User: The target is the bacterial phosphocarrier protein HPr: MVEAKVILQNPTGLHARPASIFVTQAAKFKSDIFIVKDGKEVNAKSILNILAIGAKKGDEITLKIAGEDEKEALDTLVKLLEGLNE

The starting nanobody, numbered sequentially along its chain, is: EVQLVESGGGLVQPGRSLTLSCAASGFTVSDNVVGWYRQAPGKQRELVALIGIKGTKYADSVKGRFTISRDNAKNSIYLQMNSLRPEDTALYYCAKPKGAVVVLRVPRNAYWGQGTQVTVSS

A model of the two together, with the target as the first chain:
């Protein structure tokens, strides 16, 4: 298992389009992928779970990934998050 | 234009204190994540402390000794360094990460200041 802690700086956080972009990419990996916020862990391959966590600008979240492609998934998804512009 | 200017470095004896300052322009420090990083000779740059909209984060090696703060009126951030040790000797940088998320480590892309030298030695 690998993880990364990040602070969201984009205006919408993980809402609407950013959430959709993230989930689409996360679904391409074989690993289990989770987002943790305030001790609540949700399946990051589910758009409904991502939206429900309510992650917005200024929030800290943890991306947790476990599986055979966990290192590639972490690197790709962190880069994707860093490149968000909304 | 984003600029970050560090000051307050110097030569101090072990166990003493210093306050570093970083004057920011081109963005509002209270609306962004801004932080202190350091690079010791022959070592990789490392995160020291971050201040964001909702709180602060510290490297384990400085917890309890260093405090990051900001002054919104002066658009500046500060690093209060107490109980300084020789291993704190480094070039200290103020930085604003550019990405839509800020990892709790050295960012791949950031606006950097020039750095201010802190030397802790007898």
């Amino acid at each position: 298992m690998v993880e990364a802690k990040v602070i969201l700086q984009n205006p919408t956080g993980l809402h609407a389009r950013p959430a959709s972009i993230f989930v689409t990419q996360a679904a391409k990996f074989k690993s289990d992928i989770f987002i943790v916020k305030d001790g609540k862990e949700v399946n990051a391959k589910s758009i409904l779970n991502i939206l429900a966590i309510g992650a917005k600008k200024g929030d800290e979240i943890t991306l947790k990934i476990a599986g055979e492609d966990e290192k590639e998934a972490l690197d790709t998804l962190v880069k994707l998050l860093e490149g968000l512009n909304e | 234009e984003v600029q970050l200017v560090e000051s307050g470095g110097g030569l101090v004896q072990p166990g003493r204190s210093l306050t570093l300052s970083c004057a920011a322009s081109g963005f509002t420090v209270s609306d962004n994540v801004v932080g202190w990083y350091r690079q010791a000779p022959g070592k990789q740059r490392e995160l020291v402390a971050l201040i964001g909209i909702k709180g602060t984060k510290y490297a384990d090696s400085v917890k309890g000794r260093f405090t990051i703060s900001r002054d919104n009126a002066k658009n500046s951030i500060y690093l209060q360094m107490n109980s300084l040790r020789p291993e704190d000797t480094a070039l200290y940088y103020c930085a604003k990460p550019k990405g839509a998320v800020v990892v709790l480590r050295v960012p791949r892309n950031a606006y950097w200041g020039q750095g201010t030298q802190v030397t802790v030695s007898s």

All structures and binding outcomes here are computed predictions, not experimental measurements.

Characterise the binding outcome of tyrosine in place of the binder's Val33.

Expert: Predicted binding is impaired, so the starting design stays as the reference, the best design so far. The substitution puts a large aromatic ring where CDR1 has a small branched side chain. Neither version has a reliable placement on the target, so no particular contact can explain the loss.

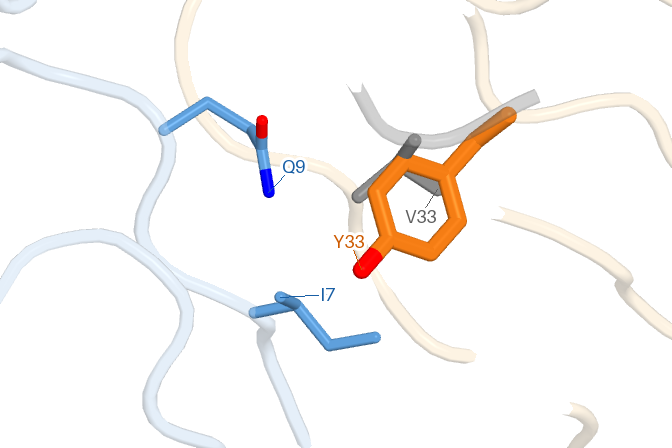
Tyrosine in place of Val33 is shown with target Ile7 and Gln9, with the old side chain gray, the new one orange and target residues blue. In every panel, a dashed line is a polar contact in that particular model; the text follows the consensus of the predictions, so the two can differ.

User: Does asparagine in place of Arg108 sacrifice binding strength?

Expert: No, predicted strength is about the same. This CDR3 substitution exchanges a long, positively charged side chain for a short neutral amide. The binder's position is uncertain with either, and the reference keeps arginine.

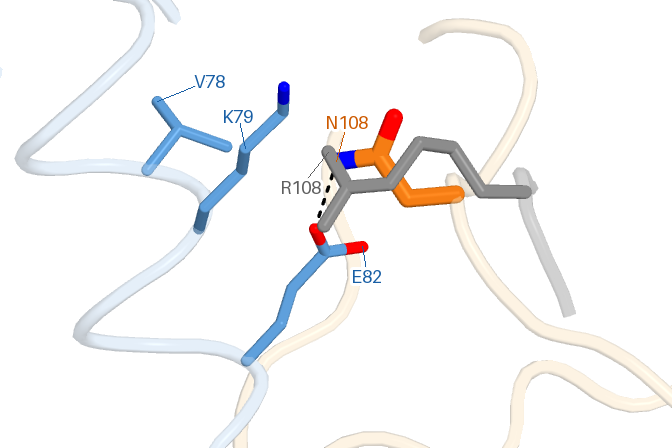
Asparagine in place of Arg108 is shown with target Val78, Lys79 and Glu82.

User: Is the variant with tyrosine in place of Val33 and valine in place of Ile53 an improvement or a regression?

Expert: A predicted regression, and neither substitution is kept. Trimming a carbon from position 53 in CDR2 while enlarging position 33 still gives no dependable pose. Tyrosine alone is also unfavorable and may account for the result, but the valine's own effect is unknown.

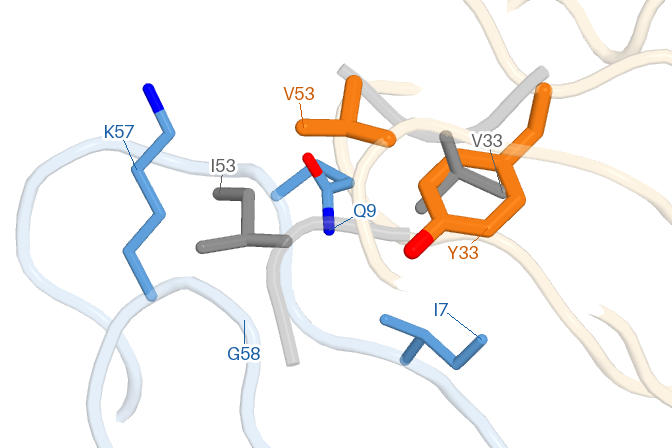
Tyrosine in place of Val33 and valine in place of Ile53 are shown with target Ile7, Gln9, Lys57 and Gly58.

User: Identify the impact of serine in place of Asn32 on binding strength.

Expert: Computed strength is essentially unaffected. Unlike the reference, this variant can be placed on the target, but its small polar CDR1 serine only grazes target Gln9. The substitution is not carried forward.

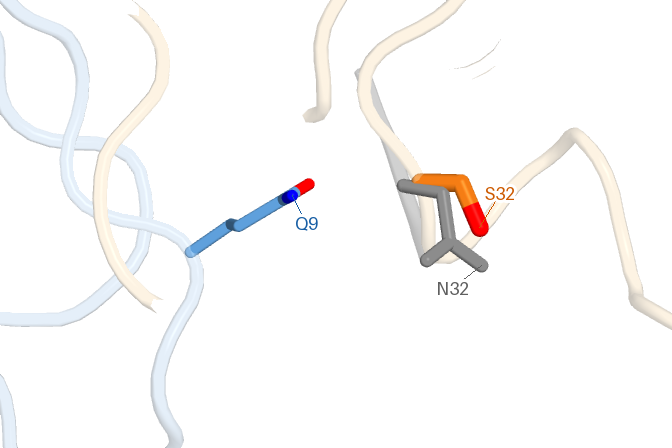
Serine in place of Asn32 is shown with target Gln9.

User: With threonine in place of Asn32, does the binder hold onto the target any differently?

Expert: Not really; the modelled hold is much as before. Threonine offers a hydroxyl, as serine does, plus a methyl group. The complex remains too uncertain to assign it a partner, and the reference stands.

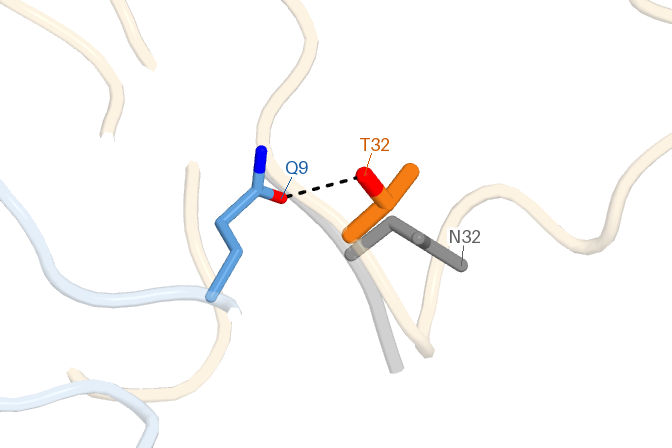
Threonine in place of Asn32 is shown with target Gln9.

User: Characterise the binding outcome of serine in place of Gly99.

Expert: Predicted binding is unchanged. Serine adds a small polar side chain to CDR3 and generally restricts the backbone more than glycine does. With no settled pose for either version, this says little about what the position tolerates in a formed interface. Glycine stays.

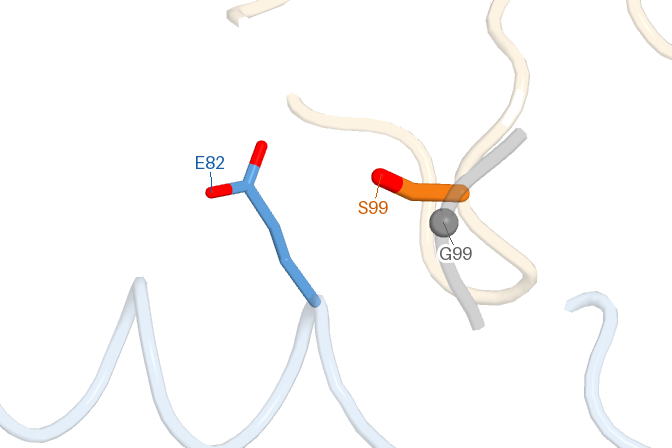
Serine in place of Gly99 is shown with target Glu82.

User: Does aspartate in place of Asn32 sacrifice binding strength?

Expert: No, strength is expected to be preserved. Aspartate has nearly the shape of asparagine but carries a negative charge, and the pose stays unresolved. Serine, threonine and aspartate all make little difference in this background, so Asn32 remains.

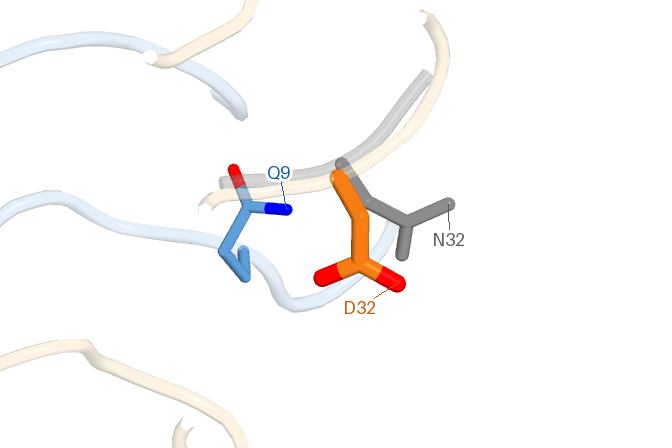
Aspartate in place of Asn32 is shown with target Gln9.

User: Is valine in place of Gly55 an improvement or a regression over the reference?

Expert: A large improvement in predicted binding, and this variant becomes the reference. The previously unplaced binder now adopts a defined pose, with Val55 in CDR2 resting against Ile7 on a target strand.

Glycine has no side chain to offer, whereas valine's branched hydrocarbon suits an exposed isoleucine. Covering that nonpolar surface plausibly anchors the binder, and a stiffer CDR2 may also help.

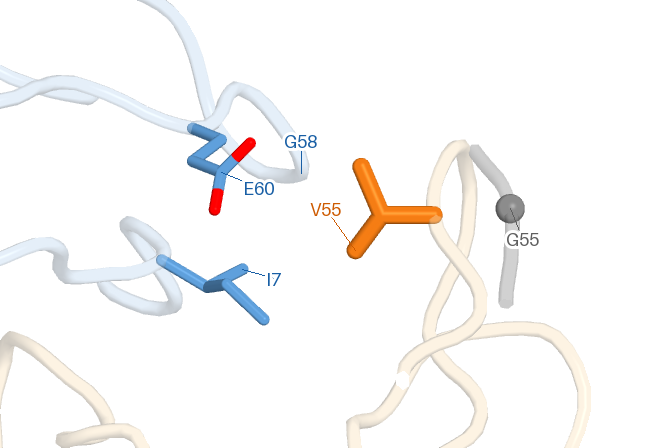
Valine in place of Gly55 is shown with target Ile7, Gly58 and Glu60.

User: Identify the impact of isoleucine in place of Thr56.

Expert: Predicted binding strength is unaffected. Although this CDR2 position adjoins Val55, neither threonine nor isoleucine makes a lasting contact with the target. The extra hydrophobic surface seems to have nothing to cover, and the reference is unchanged.

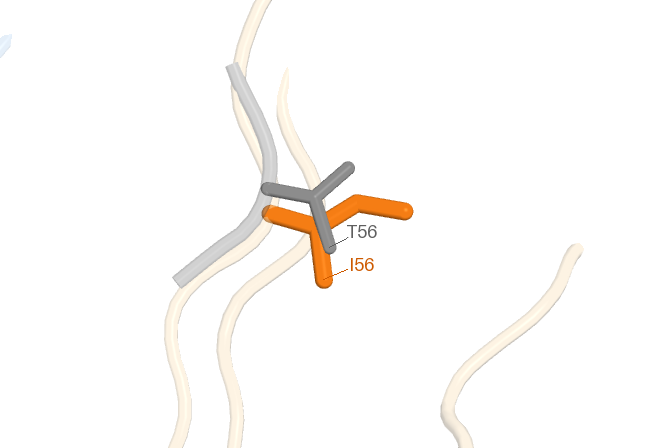
Isoleucine in place of Thr56 is shown with no target residue close enough to draw.

User: If we swap in tyrosine in place of Val101 and leucine in place of Val103, does the binder hold on any differently?

Expert: Yes, it is predicted to lose much of its hold. In the reference CDR3, Val101 lies against target Val6, Leu81 and Glu82, and Val103 also meets Glu82. In the variant, both positions leave the target helix. Tyr101 packs against target Ile7, Leu103 against target Lys5, Ile7 and Glu60, and they form backbone-to-backbone hydrogen bonds with Ile7 and Lys5, respectively.

Elsewhere, binder Val33 gains packing with target Ile7 and Gln9 and a backbone hydrogen bond to Gln9. Binder Gly99 and Ala100 lose their hydrogen bonds to that glutamine, and binder Lys54 leaves target Gly58. The bulkier pair may force a less suitable arrangement, though this variant cannot separate their effects. Both are dropped.

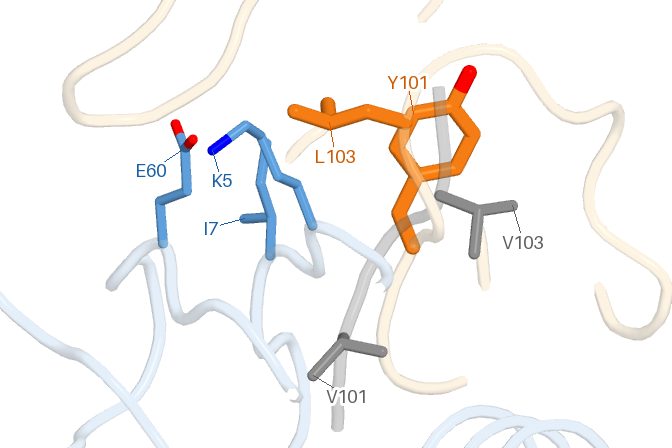
Tyrosine in place of Val101 and leucine in place of Val103 are shown with target Lys5, Ile7 and Glu60, with the old binder laid onto the new pose.

User: Characterise the binding outcome of valine in place of Leu104.

Expert: Computed binding is about the same. The shorter CDR3 side chain keeps leucine's packing against target Lys5 and Ile7, and its backbone now hydrogen bonds with that of Lys5. Binder Val33 gains contact with target Ile7 and a backbone hydrogen bond to Gln9, while binder Val101 loses contact with target Glu82. The added bonds bring no clear net benefit, so leucine stays.

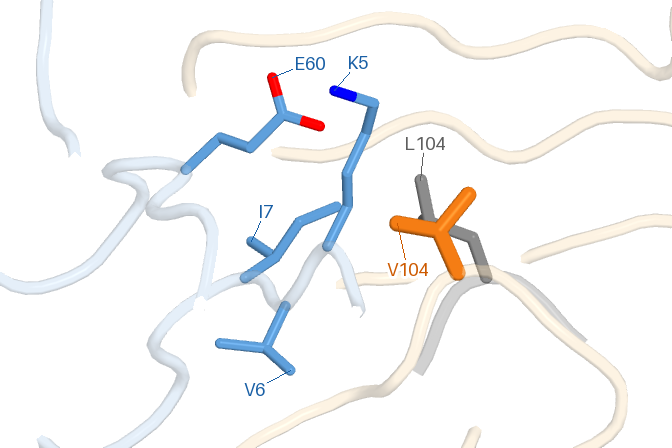
Valine in place of Leu104 is shown with target Lys5, Val6, Ile7 and Glu60.

User: Does glutamate in place of Asp31, together with glutamine in place of Leu50, sacrifice binding strength?

Expert: Yes, predicted strength falls, and the pair is discarded. Position 31 in CDR1 keeps its backbone hydrogen bond to target Lys57, and position 50 in CDR2 has no consistent target partner before or after.

The differences lie elsewhere. Binder Ala100 loses backbone pairing with target Gln9 and Asn10, and binder Lys54 loses contact with target Gly58. Binder Val33 gains packing with target Ile7 and Gln9, plus a backbone hydrogen bond to the latter. An indirect shift of the loops is plausible, but it cannot be assigned to either substitution.

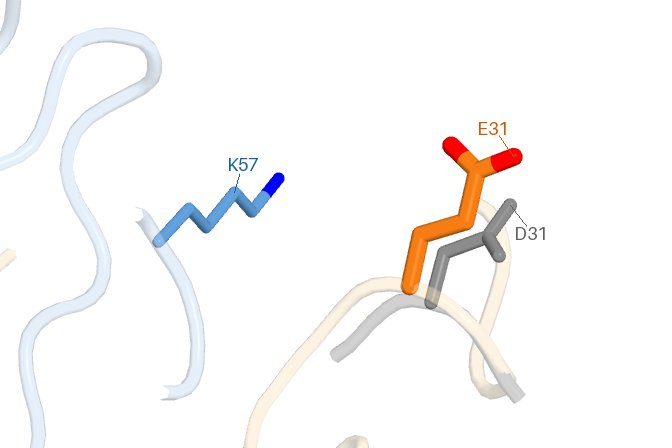
Glutamate in place of Asp31 is shown with target Lys57.

User: Is the variant with isoleucine in place of Thr56 and leucine in place of Arg105 an improvement or a regression?

Expert: A predicted improvement, and both substitutions join Val55 in the reference. Position 56 still has no stable target contact. In CDR3, Arg105 gives up a salt bridge with target Glu82, and leucine finds no regular partner.

Binder Val33 gains packing and a backbone hydrogen bond with target Gln9, while binder Ala100 loses its backbone bonds to target Gln9 and Asn10 and its packing against Asn10. Binder Lys54 also comes near the similarly charged target Lys56.

These contacts do not readily explain the gain. Since Ile56 alone is neutral, the likely source is Leu105, by itself or in combination with it.

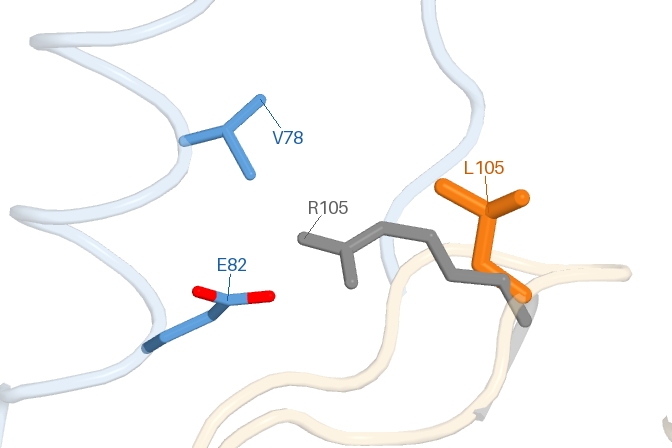
Leucine in place of Arg105 is shown with target Val78 and Glu82.

User: Identify the impact of tyrosine in place of Val101 on its own.

Expert: Predicted binding strength decreases sharply, so valine stays. Both residues make the same backbone hydrogen bond with target Ile7, and binder Val33 gains packing against Ile7, so the contacts leave the loss unexplained. Both variants containing Tyr101 fare very poorly, which suggests that a large ring fits badly where CDR3 runs close along the target strand.

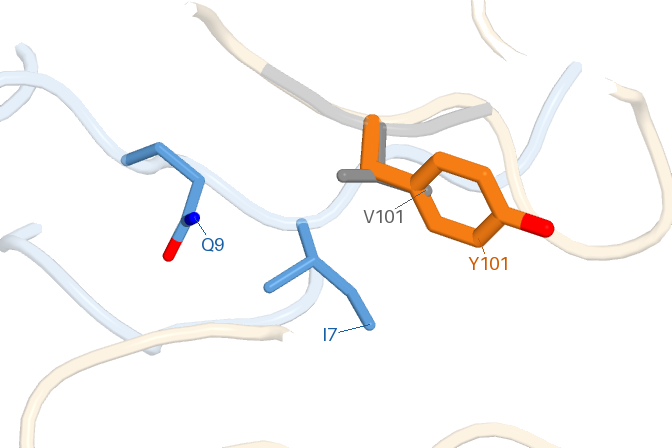
Tyrosine in place of Val101 is shown with target Ile7 and Gln9.

User: With alanine in place of Gly99, does the binder hold on any differently?

Expert: Yes, its modelled hold is far weaker, and glycine is retained. Gly99 only brushes target Gln9 and Glu82. Alanine presses against Glu82, and binder Val33 gains contact with target Ile7.

More contact is no advantage here. The methyl group may crowd a charged side chain, or CDR3 may need a backbone shape that favors glycine. Serine's neutral result comes from a design with no settled pose, which perhaps has no such fit to disturb.

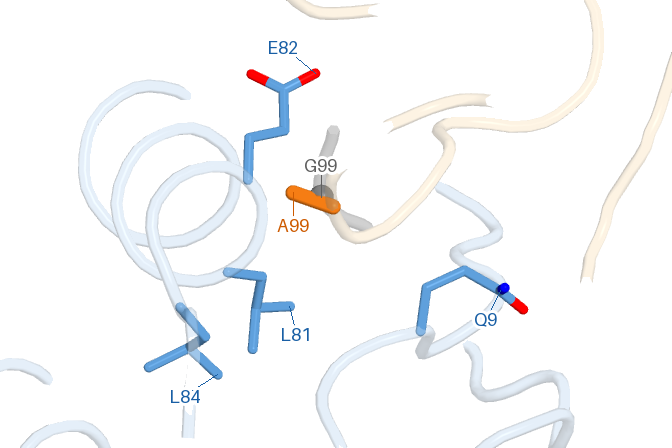
Alanine in place of Gly99 is shown with target Gln9, Leu81, Glu82 and Leu84.

User: Characterise the binding outcome of glycine in place of Leu104.

Expert: Predicted binding improves, and this variant becomes the reference. In the background containing Ile56 and Leu105, Leu104 no longer has a persistent target contact, and glycine makes none either, so direct contacts offer no explanation. Glycine may let CDR3 bend with less strain, a freedom that valine, neutral in the earlier background, would not provide.

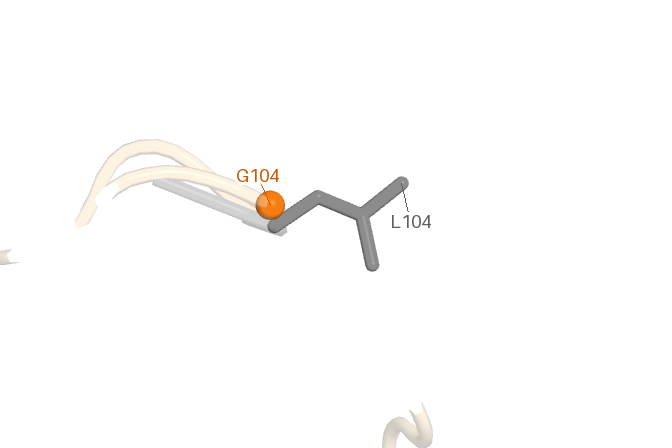
Glycine in place of Leu104 is shown with no target residue close enough to draw.

User: Does leucine in place of Ile53, together with glycine in place of Pro97, sacrifice binding strength?

Expert: Yes, a great deal of predicted strength is lost, and neither is kept. Ile53 in CDR2 sits against target Lys57 and Gly58, whereas the differently branched leucine reaches only Gly58. Pro97 in CDR3 makes a backbone hydrogen bond to target Gln9, which glycine merely skims. Binder Val102 also loses its packing against target Val78. A poorer CDR2 fit, a looser CDR3 or both could be responsible.

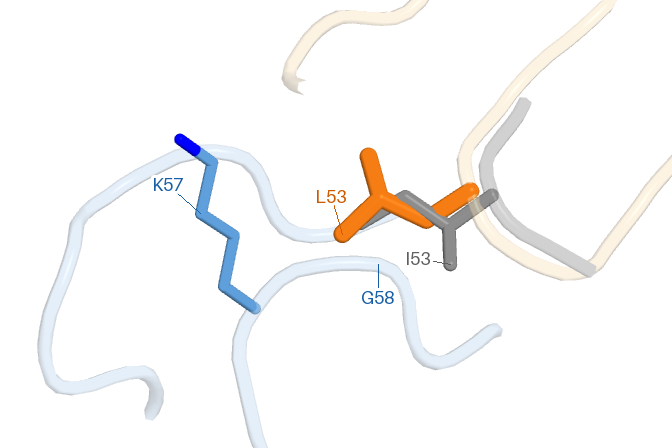
Leucine in place of Ile53 is shown with target Lys57 and Gly58.

User: Which design is best overall?

Expert: It is the one with valine in place of Gly55, isoleucine in place of Thr56, glycine in place of Leu104 and leucine in place of Arg105. It is predicted to bind far better than the start, with a confidently modelled interface.

Its sequence is: EVQLVESGGGLVQPGRSLTLSCAASGFTVSDNVVGWYRQAPGKQRELVALIGIKVIKYADSVKGRFTISRDNAKNSIYLQMNSLRPEDTALYYCAKPKGAVVVGLVPRNAYWGQGTQVTVSS

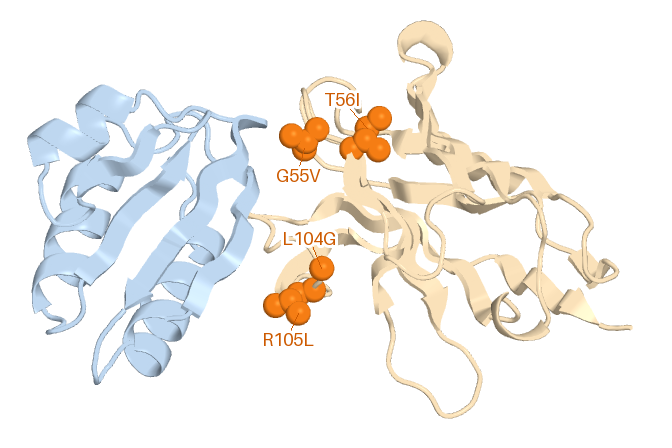
The whole final complex is shown with the target pale blue, the binder pale orange and the side chains that differ from the start as orange spheres.

User: What does this target want from a binder?

Expert: The predictions favor compact hydrophobic side chains around target Ile7, supplied by binder Val33, Val55 and Val103, with the clearest evidence for Val55. They also favor backbone hydrogen bonds: binder Val101 and Val103 pair with target Ile7 and Lys5, binder Val33 and Pro97 bond to target Gln9, and binder Asp31 to target Lys57.

Nonpolar packing extends to either side, with binder Ile53 against target Lys57 and Gly58, and binder Ala100 and Val102 against target Leu81 and Val78, respectively.

Positive side chains meet the target's acidic residues. Binder Lys54 forms a salt bridge with target Asp59, the binder's own Lys57 with target Glu60, and binder Arg108 with target Asp75 and Glu82. Their individual worth is uncertain, since target Lys56 lies near binder Lys54, target Lys79 lies near binder Arg108, and the bridge from Arg105 is dispensable.

Within the binder, the predictions favor glycine at 99 and 104, and leucine at 105 alongside isoleucine at 56. They argue against tyrosine at 33 or 101, alanine at 99, and the pairings of Glu31 with Gln50 and Leu53 with Gly97.